Mutating a minibinder against gibberellin 3-beta-dioxygenase 1 from Sesamum

Target sequence: MGMAAHTDSTILNILHQSNTSGLQVLRGDNTGWITVQPYPGALVILLGDLMHILSNGSYLNPFHRAFVNQTQHRLSIVYLHGPPSSVKISPLLQLVSHHNPPLYRPVTWSEYLGIKAQYFDKALTTIRLRNEFIDAAVDDDDSVKID

Starting binder: VTLPFDHTEKILIAESRPGKNGGKPRVRYRLYEFVHTRDDGDAVEATELLEIDREADDDDAIQAALLALL

Folding the sequences together gives this model.
Amino acid sequence: MGMAAHTDSTILNILHQSNTSGLQVLRGDNTGWITVQPYPGALVILLGDLMHILSNGSYLNPFHRAFVNQTQHRLSIVYLHGPPSSVKISPLLQLVSHHNPPLYRPVTWSEYLGIKAQYFDKALTTIRLRNEFIDAAVDDDDSVKID
Amino acid sequence: VTLPFDHTEKILIAESRPGKNGGKPRVRYRLYEFVHTRDDGDAVEATELLEIDREADDDDAIQAALLALL
Repeated sequence: MGMAAHTDSTILNILHQSNTSGLQVLRGDNTGWITVQPYPGALVILLGDLMHILSNGSYLNPFHRAFVNQTQHRLSIVYLHGPPSSVKISPLLQLVSHHNPPLYRPVTWSEYLGIKAQYFDKALTTIRLRNEFIDAAVDDDDSVKID
Repeated sequence: VTLPFDHTEKILIAESRPGKNGGKPRVRYRLYEFVHTRDDGDAVEATELLEIDREADDDDAIQAALLALL
């Protein structure tokens, strides 16, 4: 195994892989691993944990893993894209309503990386708003929109 | 030309090679962070955050350290 199963902490990653297969992504329903076959000229886009937060849970941050080929060389180049270090990330206000309250507290990418280093695949759980009565009777508040 | 905003960019170069004489495959991970220097306007420096080069499946602790940076 080249890299164990994980999610990315980023907003999104752009991956170029060589013509040797090795990347697998876990199906959203956890029913199995899908091999992402190399295709000439194609890039792979993987959504990260911060995108999951921004979308208020709507976009999946897929688990993925890499395996080694016993007989062929394989290369992957991954561009990891994240927000400025001082920007707090939280669910976009356009996606929050009385019936769809925010699922996550605000966090900077640097704070989130610290949490992920400690809690690994439980990192999102540590910042999930739970056992909280979401005030579904309160109209959308006057929060300053983040550009 | 510099980007009009600050952000953190990283590049991971992940490589695997077959083992010699039927030996275990080897893996190499190189992780870089790109730093924009505002004093120079458009200077970009790559800082190597991590390099691992070893046999595949060799050490879970080292892989955990890599994954904590992603």

All structures and binding effects here are computed estimates that only experiments could confirm.

1. The first variant was p.Pro18Ser + p.Asp57Met. In the starting binder, the initial incumbent, loop residue Pro18 lay against target Gln70, Thr71 and Gln72, while Asp57 grazed target Met1. The complex was predicted to be far looser, and the incumbent stayed. No reliable binding arrangement emerged. Losing the rigid proline may have unsettled its loop, although the mutations were not tested separately.

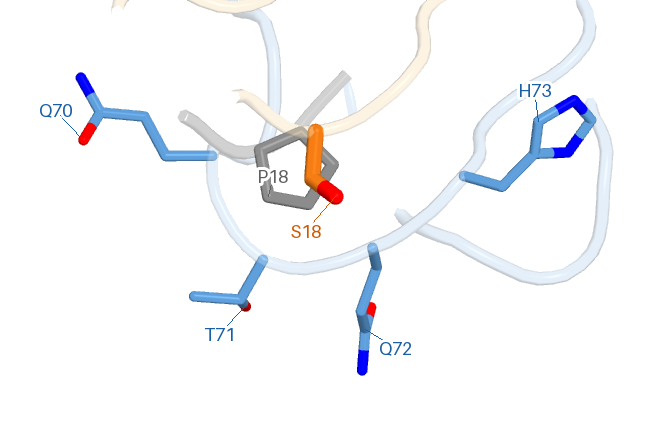
Binder p.Pro18Ser beside target Gln70, Thr71, Gln72 and His73, with the old side chain gray, the new one orange and target residues blue. In every panel, a dashed line is a polar contact in that particular model; a bond that most other predictions lack is treated as absent in the text.

2. In p.Thr8Ile + p.Ala65Arg, Thr8 of the binder's first strand had shared a backbone hydrogen bond with target Gly82 and touched Trp109; helical Ala65 had no lasting contact. The variant was predicted to associate more readily and became the incumbent. Ile8 kept both interactions and added target Pro84, Arg65 made no lasting contact, and binder Glu9 lost its hold on target Tyr79. A nonpolar side chain plausibly suited the proline and tryptophan, though Arg65 may have contributed.

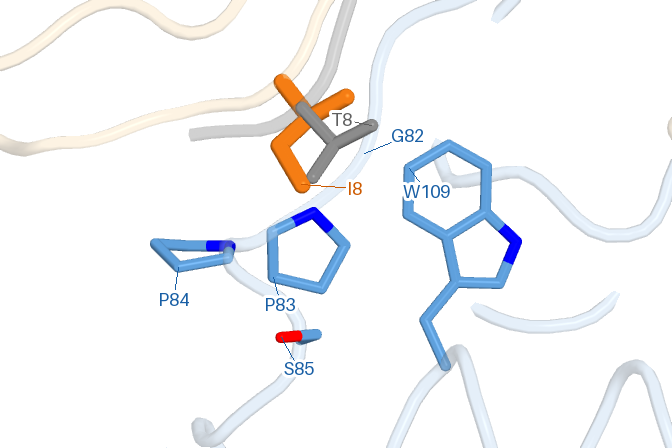
Binder p.Thr8Ile with target Gly82, Pro83, Pro84, Ser85 and Trp109.

3. The pair p.Leu3Phe + p.Leu67Ile replaced a loop residue without steady target contact and a helical leucine resting on target His6. Predicted engagement was essentially unchanged, so neither was kept. Phe3 remained uninvolved, Ile67 touched target Met3, Ala4 and His6, and binder Leu70 also reached His6. Binder Ile8 lost target Pro84, perhaps offsetting these gains.

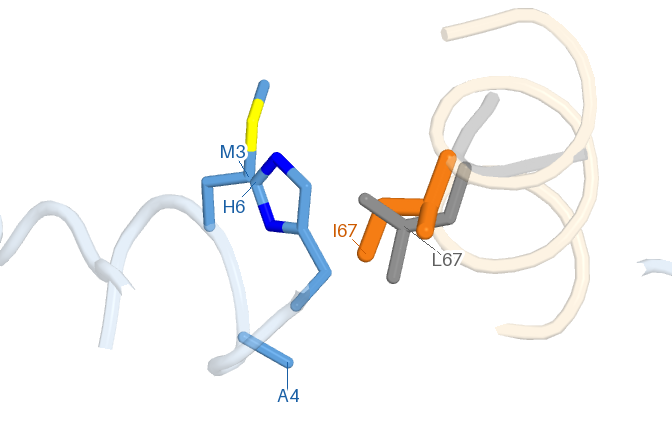
Binder p.Leu67Ile with target Met3, Ala4 and His6.

4. Both mutations in p.Glu15Gln + p.Ser16Asp lay in the first strand, where Glu15 touched target Leu75, and Ser16 touched Val68 and paired with the Arg74 backbone. Together they compromised predicted affinity and were discarded. Gln15 only brushed target Arg74 and Leu75. Asp16 kept the serine's interactions, leaned on Arg74 and hydrogen-bonded to the target's Asn69 backbone, and further contacts formed elsewhere. These gains did not explain the loss; shielding a charged aspartate from water may have been costly.

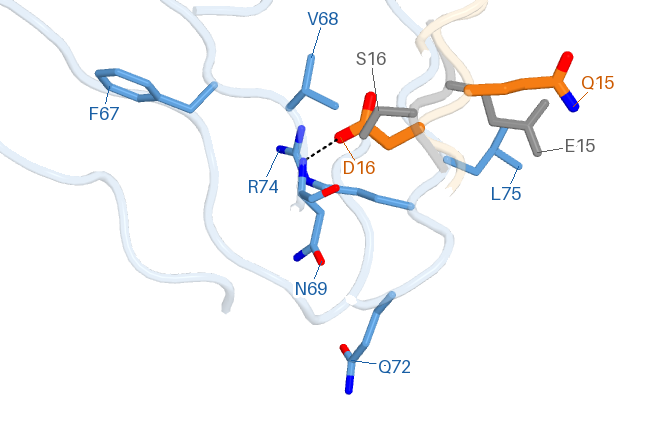
Binder p.Glu15Gln + p.Ser16Asp with target Phe67, Val68, Asn69, Gln72, Arg74 and Leu75.

5. Next came p.Tyr32Lys + p.Leu70Ile. Tyr32, in the second strand, had no stable target contact; terminal Leu70 hydrogen-bonded through its backbone to target Ser9 and rested on Leu80. The modelled complex was tighter, making this variant the incumbent. Ile70 reproduced the leucine's contacts, Lys32 made no steady ones, and binder Leu67 gained target Met3. The helix may have settled differently, but neither mutation could be credited alone.

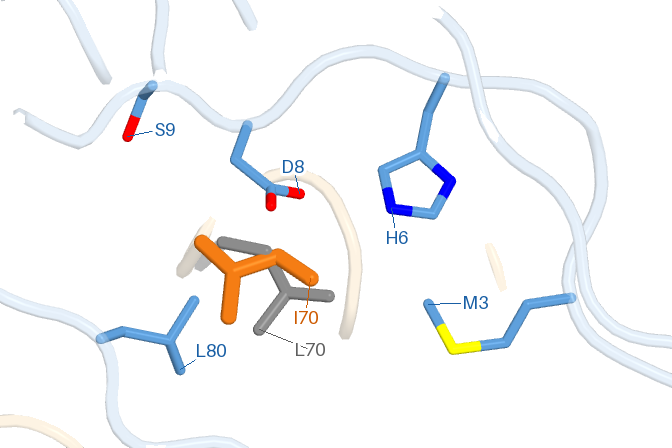
Binder p.Leu70Ile with target Met3, His6, Asp8, Ser9 and Leu80.

6. Variant p.Glu9Gln + p.Leu12Met altered two first-strand residues: Glu9 lay against target His81, and Leu12 both packed against Val78 and paired with its backbone. It was predicted to associate less readily than the incumbent and was dropped. All these contacts survived, leaving the cause unclear. Flexible methionine may have fitted less well than leucine, or the lost negative charge may have mattered.

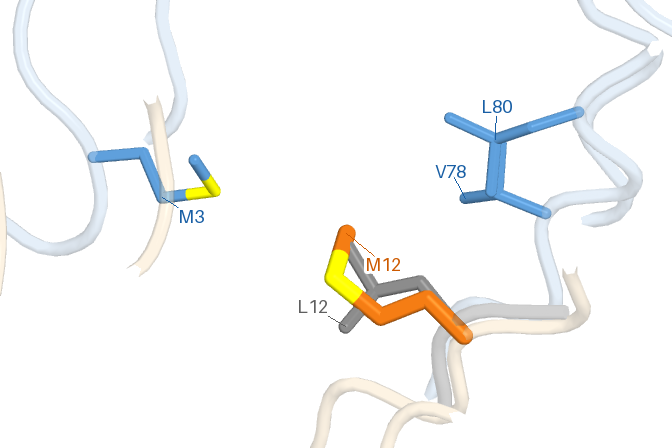
Binder p.Leu12Met with target Met3, Val78 and Leu80.

7. Before p.Ile8Val + p.Gln63Leu, Ile8 bonded to target Gly82 and touched Pro84 and Trp109, while helical Gln63 hydrogen-bonded to the target backbone at Gly2 and Ala4. Computed engagement showed no real change, and the incumbent remained. Val8 kept Gly82 and Trp109 but exchanged Pro84 for Pro83. Leu63 lay against target Met3, Ala4 and His6, so packing may have compensated for the missing hydrogen bonds.

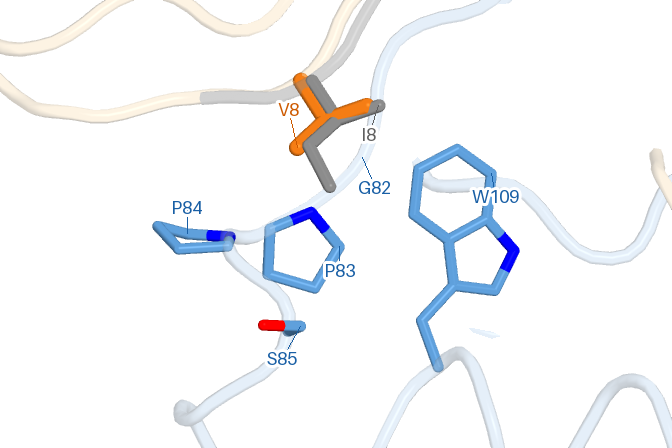
Binder p.Ile8Val with target Gly82, Pro83, Pro84, Ser85 and Trp109.

8. In p.Lys10Glu + p.Leu66Tyr, strand residue Lys10 had paired with the target's Leu80 backbone and lain against Leu80 and Trp109; helical Leu66 had touched target Met3. Predicted affinity fell sharply, and the pair was rejected. Glu10 kept Leu80 but lost Trp109, Tyr66 still touched Met3, and binder Phe5 and Ala56 gained contacts. Lysine's long, positively charged side chain probably suited this nonpolar, aromatic patch better than glutamate, though the bulky tyrosine may have added strain.

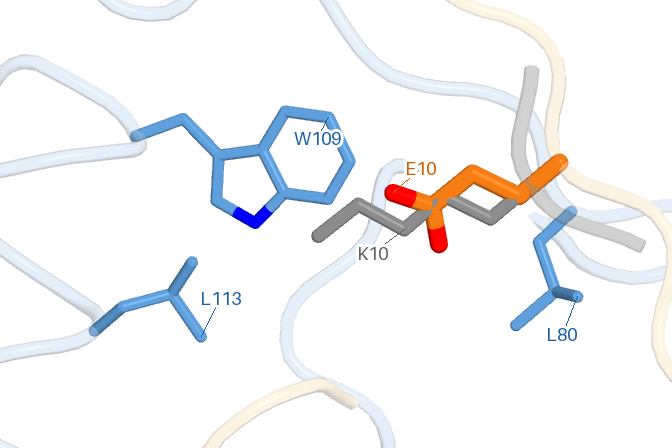
Binder p.Lys10Glu with target Leu80, Trp109 and Leu113.

9. The pair p.Ala56Val + p.Leu69Lys changed peripheral residues: loop Ala56 skimmed target Met1 and Val68, and helical Leu69 skimmed Leu113. The complex was expected to be looser, so the incumbent stood. Both replacements remained marginal, while target Met3 gained binder Gln63 and lost Leu67. The contacts offered little explanation; the mutations may have disturbed the binder's own packing.

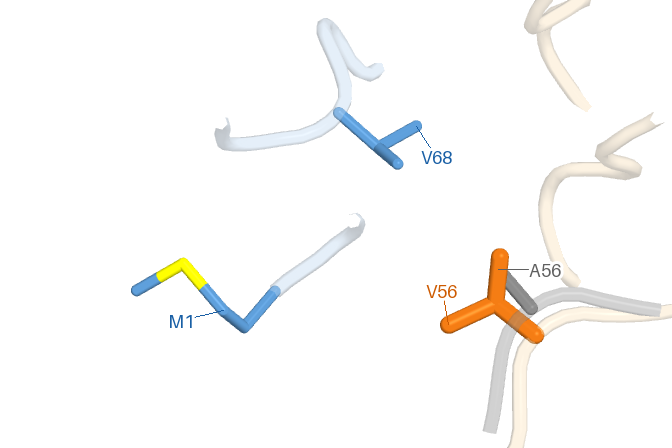
Binder p.Ala56Val with target Met1 and Val68.

10. Variant p.Leu12Met + p.Ala68Leu revisited the strand leucine on target Val78 and enlarged a helical alanine touching target Ala117. It was predicted to associate less readily and was set aside. Both positions retained their partners, and target Met3 again exchanged binder Leu67 for Gln63. A second loss involving Met12 suggested a preference for leucine there, although Leu68 could also have crowded the target.

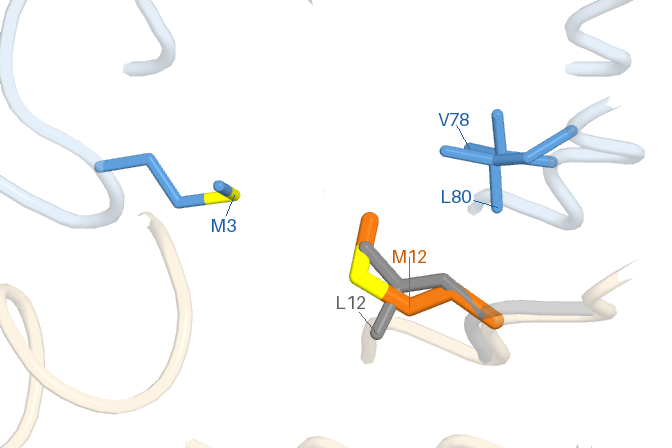
Binder p.Leu12Met with target Met3, Val78 and Leu80.

11. With p.Leu12Thr + p.Ala68Leu, the same residues, facing target Val78 and Ala117 respectively, were changed again. The predicted result for engagement was a loss, and neither mutation was retained. Thr12 preserved the backbone pairing but packed against target Leu80 instead of Val78; Leu68 still touched Ala117, and binder Ile13 gained target Ile77. Small, polar threonine probably covered this hydrophobic surface poorly, but Leu68 remained a possible cause.

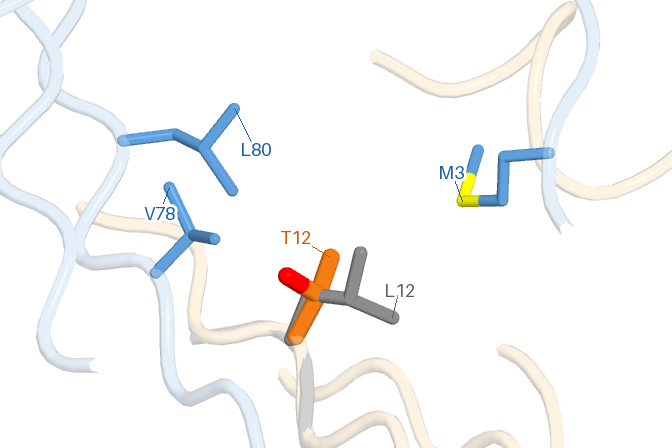
Binder p.Leu12Thr with target Met3, Val78 and Leu80.

12. In p.Asp6Glu + p.Ala14Arg, loop residue Asp6 had hardly reached target Pro84, and strand residue Ala14 had paired with the target's Ser76 backbone. Computed affinity was compromised, and the incumbent was kept. Glu6 hydrogen-bonded to target Ser85. Arg14 retained the pairing and touched target Ala66, but approached the like-charged Arg74. Binder Ile13 gained target Ile77, while Leu12 lost its packing on Val78. Repulsion and crowding probably outweighed the gains.

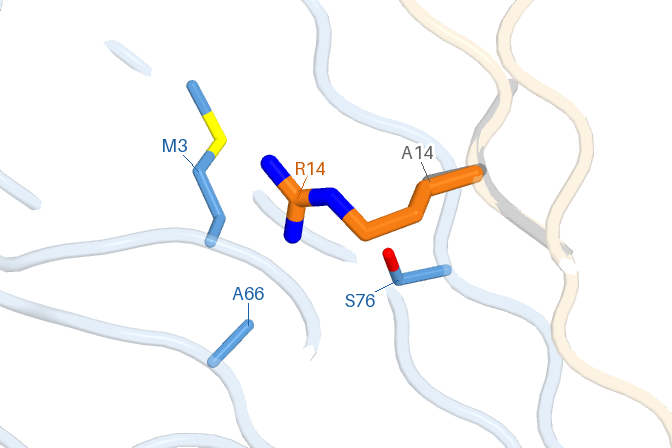
Binder p.Ala14Arg with target Met3, Ala66 and Ser76.

13. The pair p.Glu9Ser + p.Lys10Glu replaced strand neighbors, Glu9 against target His81 and Lys10 against Leu80 and Trp109. The complex was predicted to be looser, and the variant was discarded. Ser9 scarcely reached target Leu80 and His81, whereas Glu10 kept all the lysine's contacts, including Trp109. Charge reversal therefore explained the two Glu10 losses more consistently than a missing tryptophan contact, although shortening residue 9 may also have hurt.

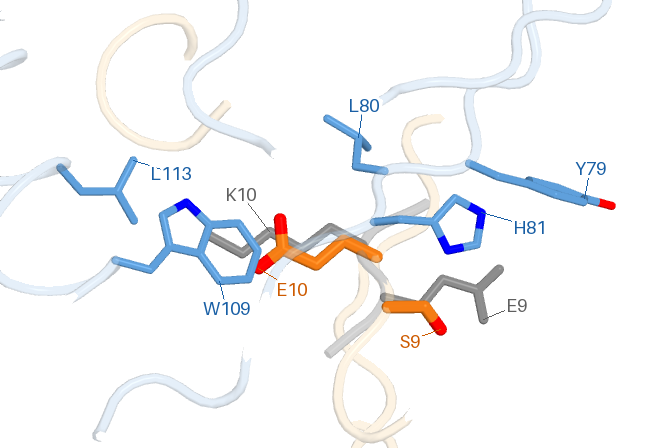
Binder p.Glu9Ser + p.Lys10Glu with target Tyr79, Leu80, His81, Trp109 and Leu113.

14. Before p.Glu15Asp + p.Asp58Ser, Glu15 hydrogen-bonded to target His73 and packed against His73 and Leu75, while loop residue Asp58 grazed target Met1. The variant was predicted to associate about as readily as the incumbent, which stayed. Asp15 kept both His73 interactions but lost Leu75, Ser58 had no persistent contact, and binder Gln63 gained target Met3. The Leu75 contact appeared dispensable.

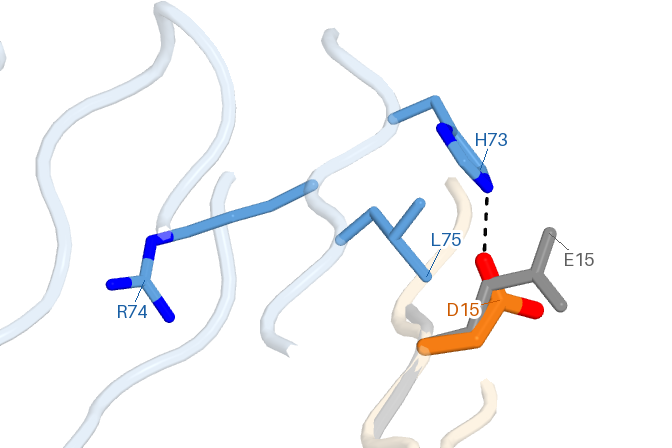
Binder p.Glu15Asp with target His73, Arg74 and Leu75.

15. Variant p.Glu15Trp + p.Ala68Pro changed the same glutamate, beside target His73 and Leu75, and the alanine on target Ala117. Modelled engagement was about the same, and neither mutation was adopted. Trp15 packed against and hydrogen-bonded to His73 but lost Leu75. Pro68 only brushed target Leu113 and Ala117, while binder Pro18, Ala56 and Gln63 gained contacts. Position 15 seemed to accept very different side chains that still engaged His73.

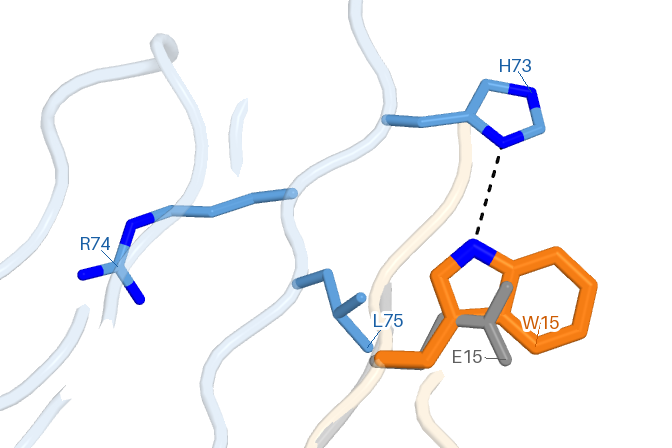
Binder p.Glu15Trp with target His73, Arg74 and Leu75.

16. The pair p.Ile8Val + p.Ile70Leu shortened the residue by target Gly82, Pro84 and Trp109 and restored leucine beside target Ser9 and Leu80. Predicted affinity was conserved, leaving the incumbent in place. Val8 again exchanged Pro84 for Pro83, Leu70 kept the isoleucine's contacts, and binder Leu67 lost target Met3. Both positions apparently tolerated similar aliphatic residues, which cautioned against crediting variant 5's gain to Ile70 alone.

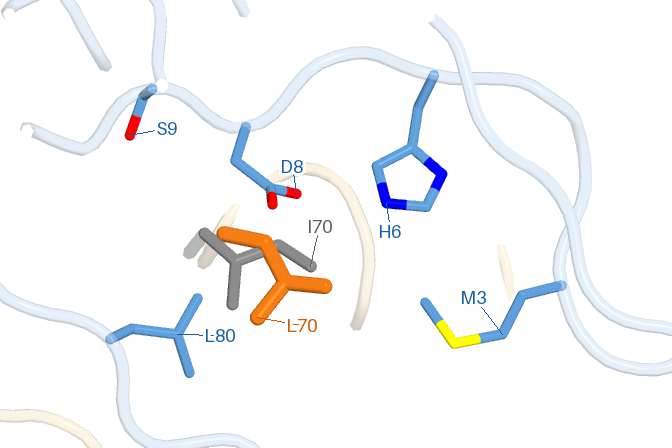
Binder p.Ile70Leu with target Met3, His6, Asp8, Ser9 and Leu80.

The best design overall was variant 5, carrying p.Thr8Ile + p.Tyr32Lys + p.Ala65Arg + p.Leu70Ile. It had a confidently modelled interface and was predicted to bind better than the starting binder.

Final binder: VTLPFDHIEKILIAESRPGKNGGKPRVRYRLKEFVHTRDDGDAVEATELLEIDREADDDDAIQARLLALI

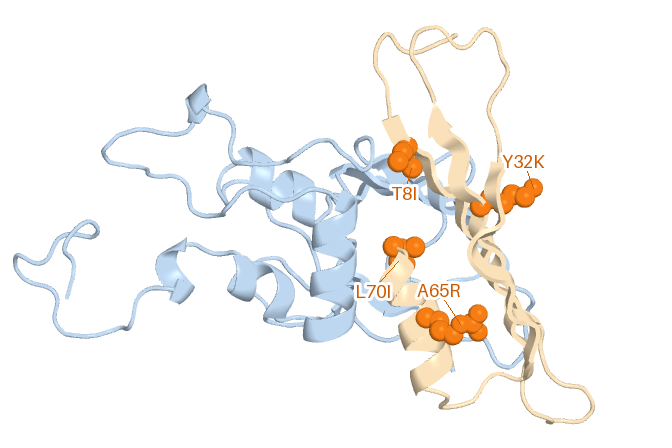
The whole final complex, with the target pale blue, the binder pale orange and side chains differing from the start as orange spheres.

For this target, the predictions favored a binder strand whose residues 8, 10, 12, 14 and 16 paired with the target backbone at Gly82, Leu80, Val78, Ser76 and Arg74. Along it, they favored isoleucine or valine at 8 against target Trp109, lysine at 10, leucine at 12, and small, uncharged residues at 14 and 16. Binder Glu9 on target His81 and Pro18 on the Gln70–Gln72 loop appeared worth keeping, while position 15 accepted varied partners for target His73. The binder helix completed the interface, with leucines 66 and 67 on target Met3, glutamine or leucine at 63, a small residue at 68, and isoleucine or leucine at 70 against target Leu80.

The predictions disfavored glutamate at binder position 10, methionine or threonine at 12, arginine at 14, aspartate at 16, serine at 18 and leucine at 68. Because every variant changed two residues, each preference remained an inference, best supported where it recurred with different partners.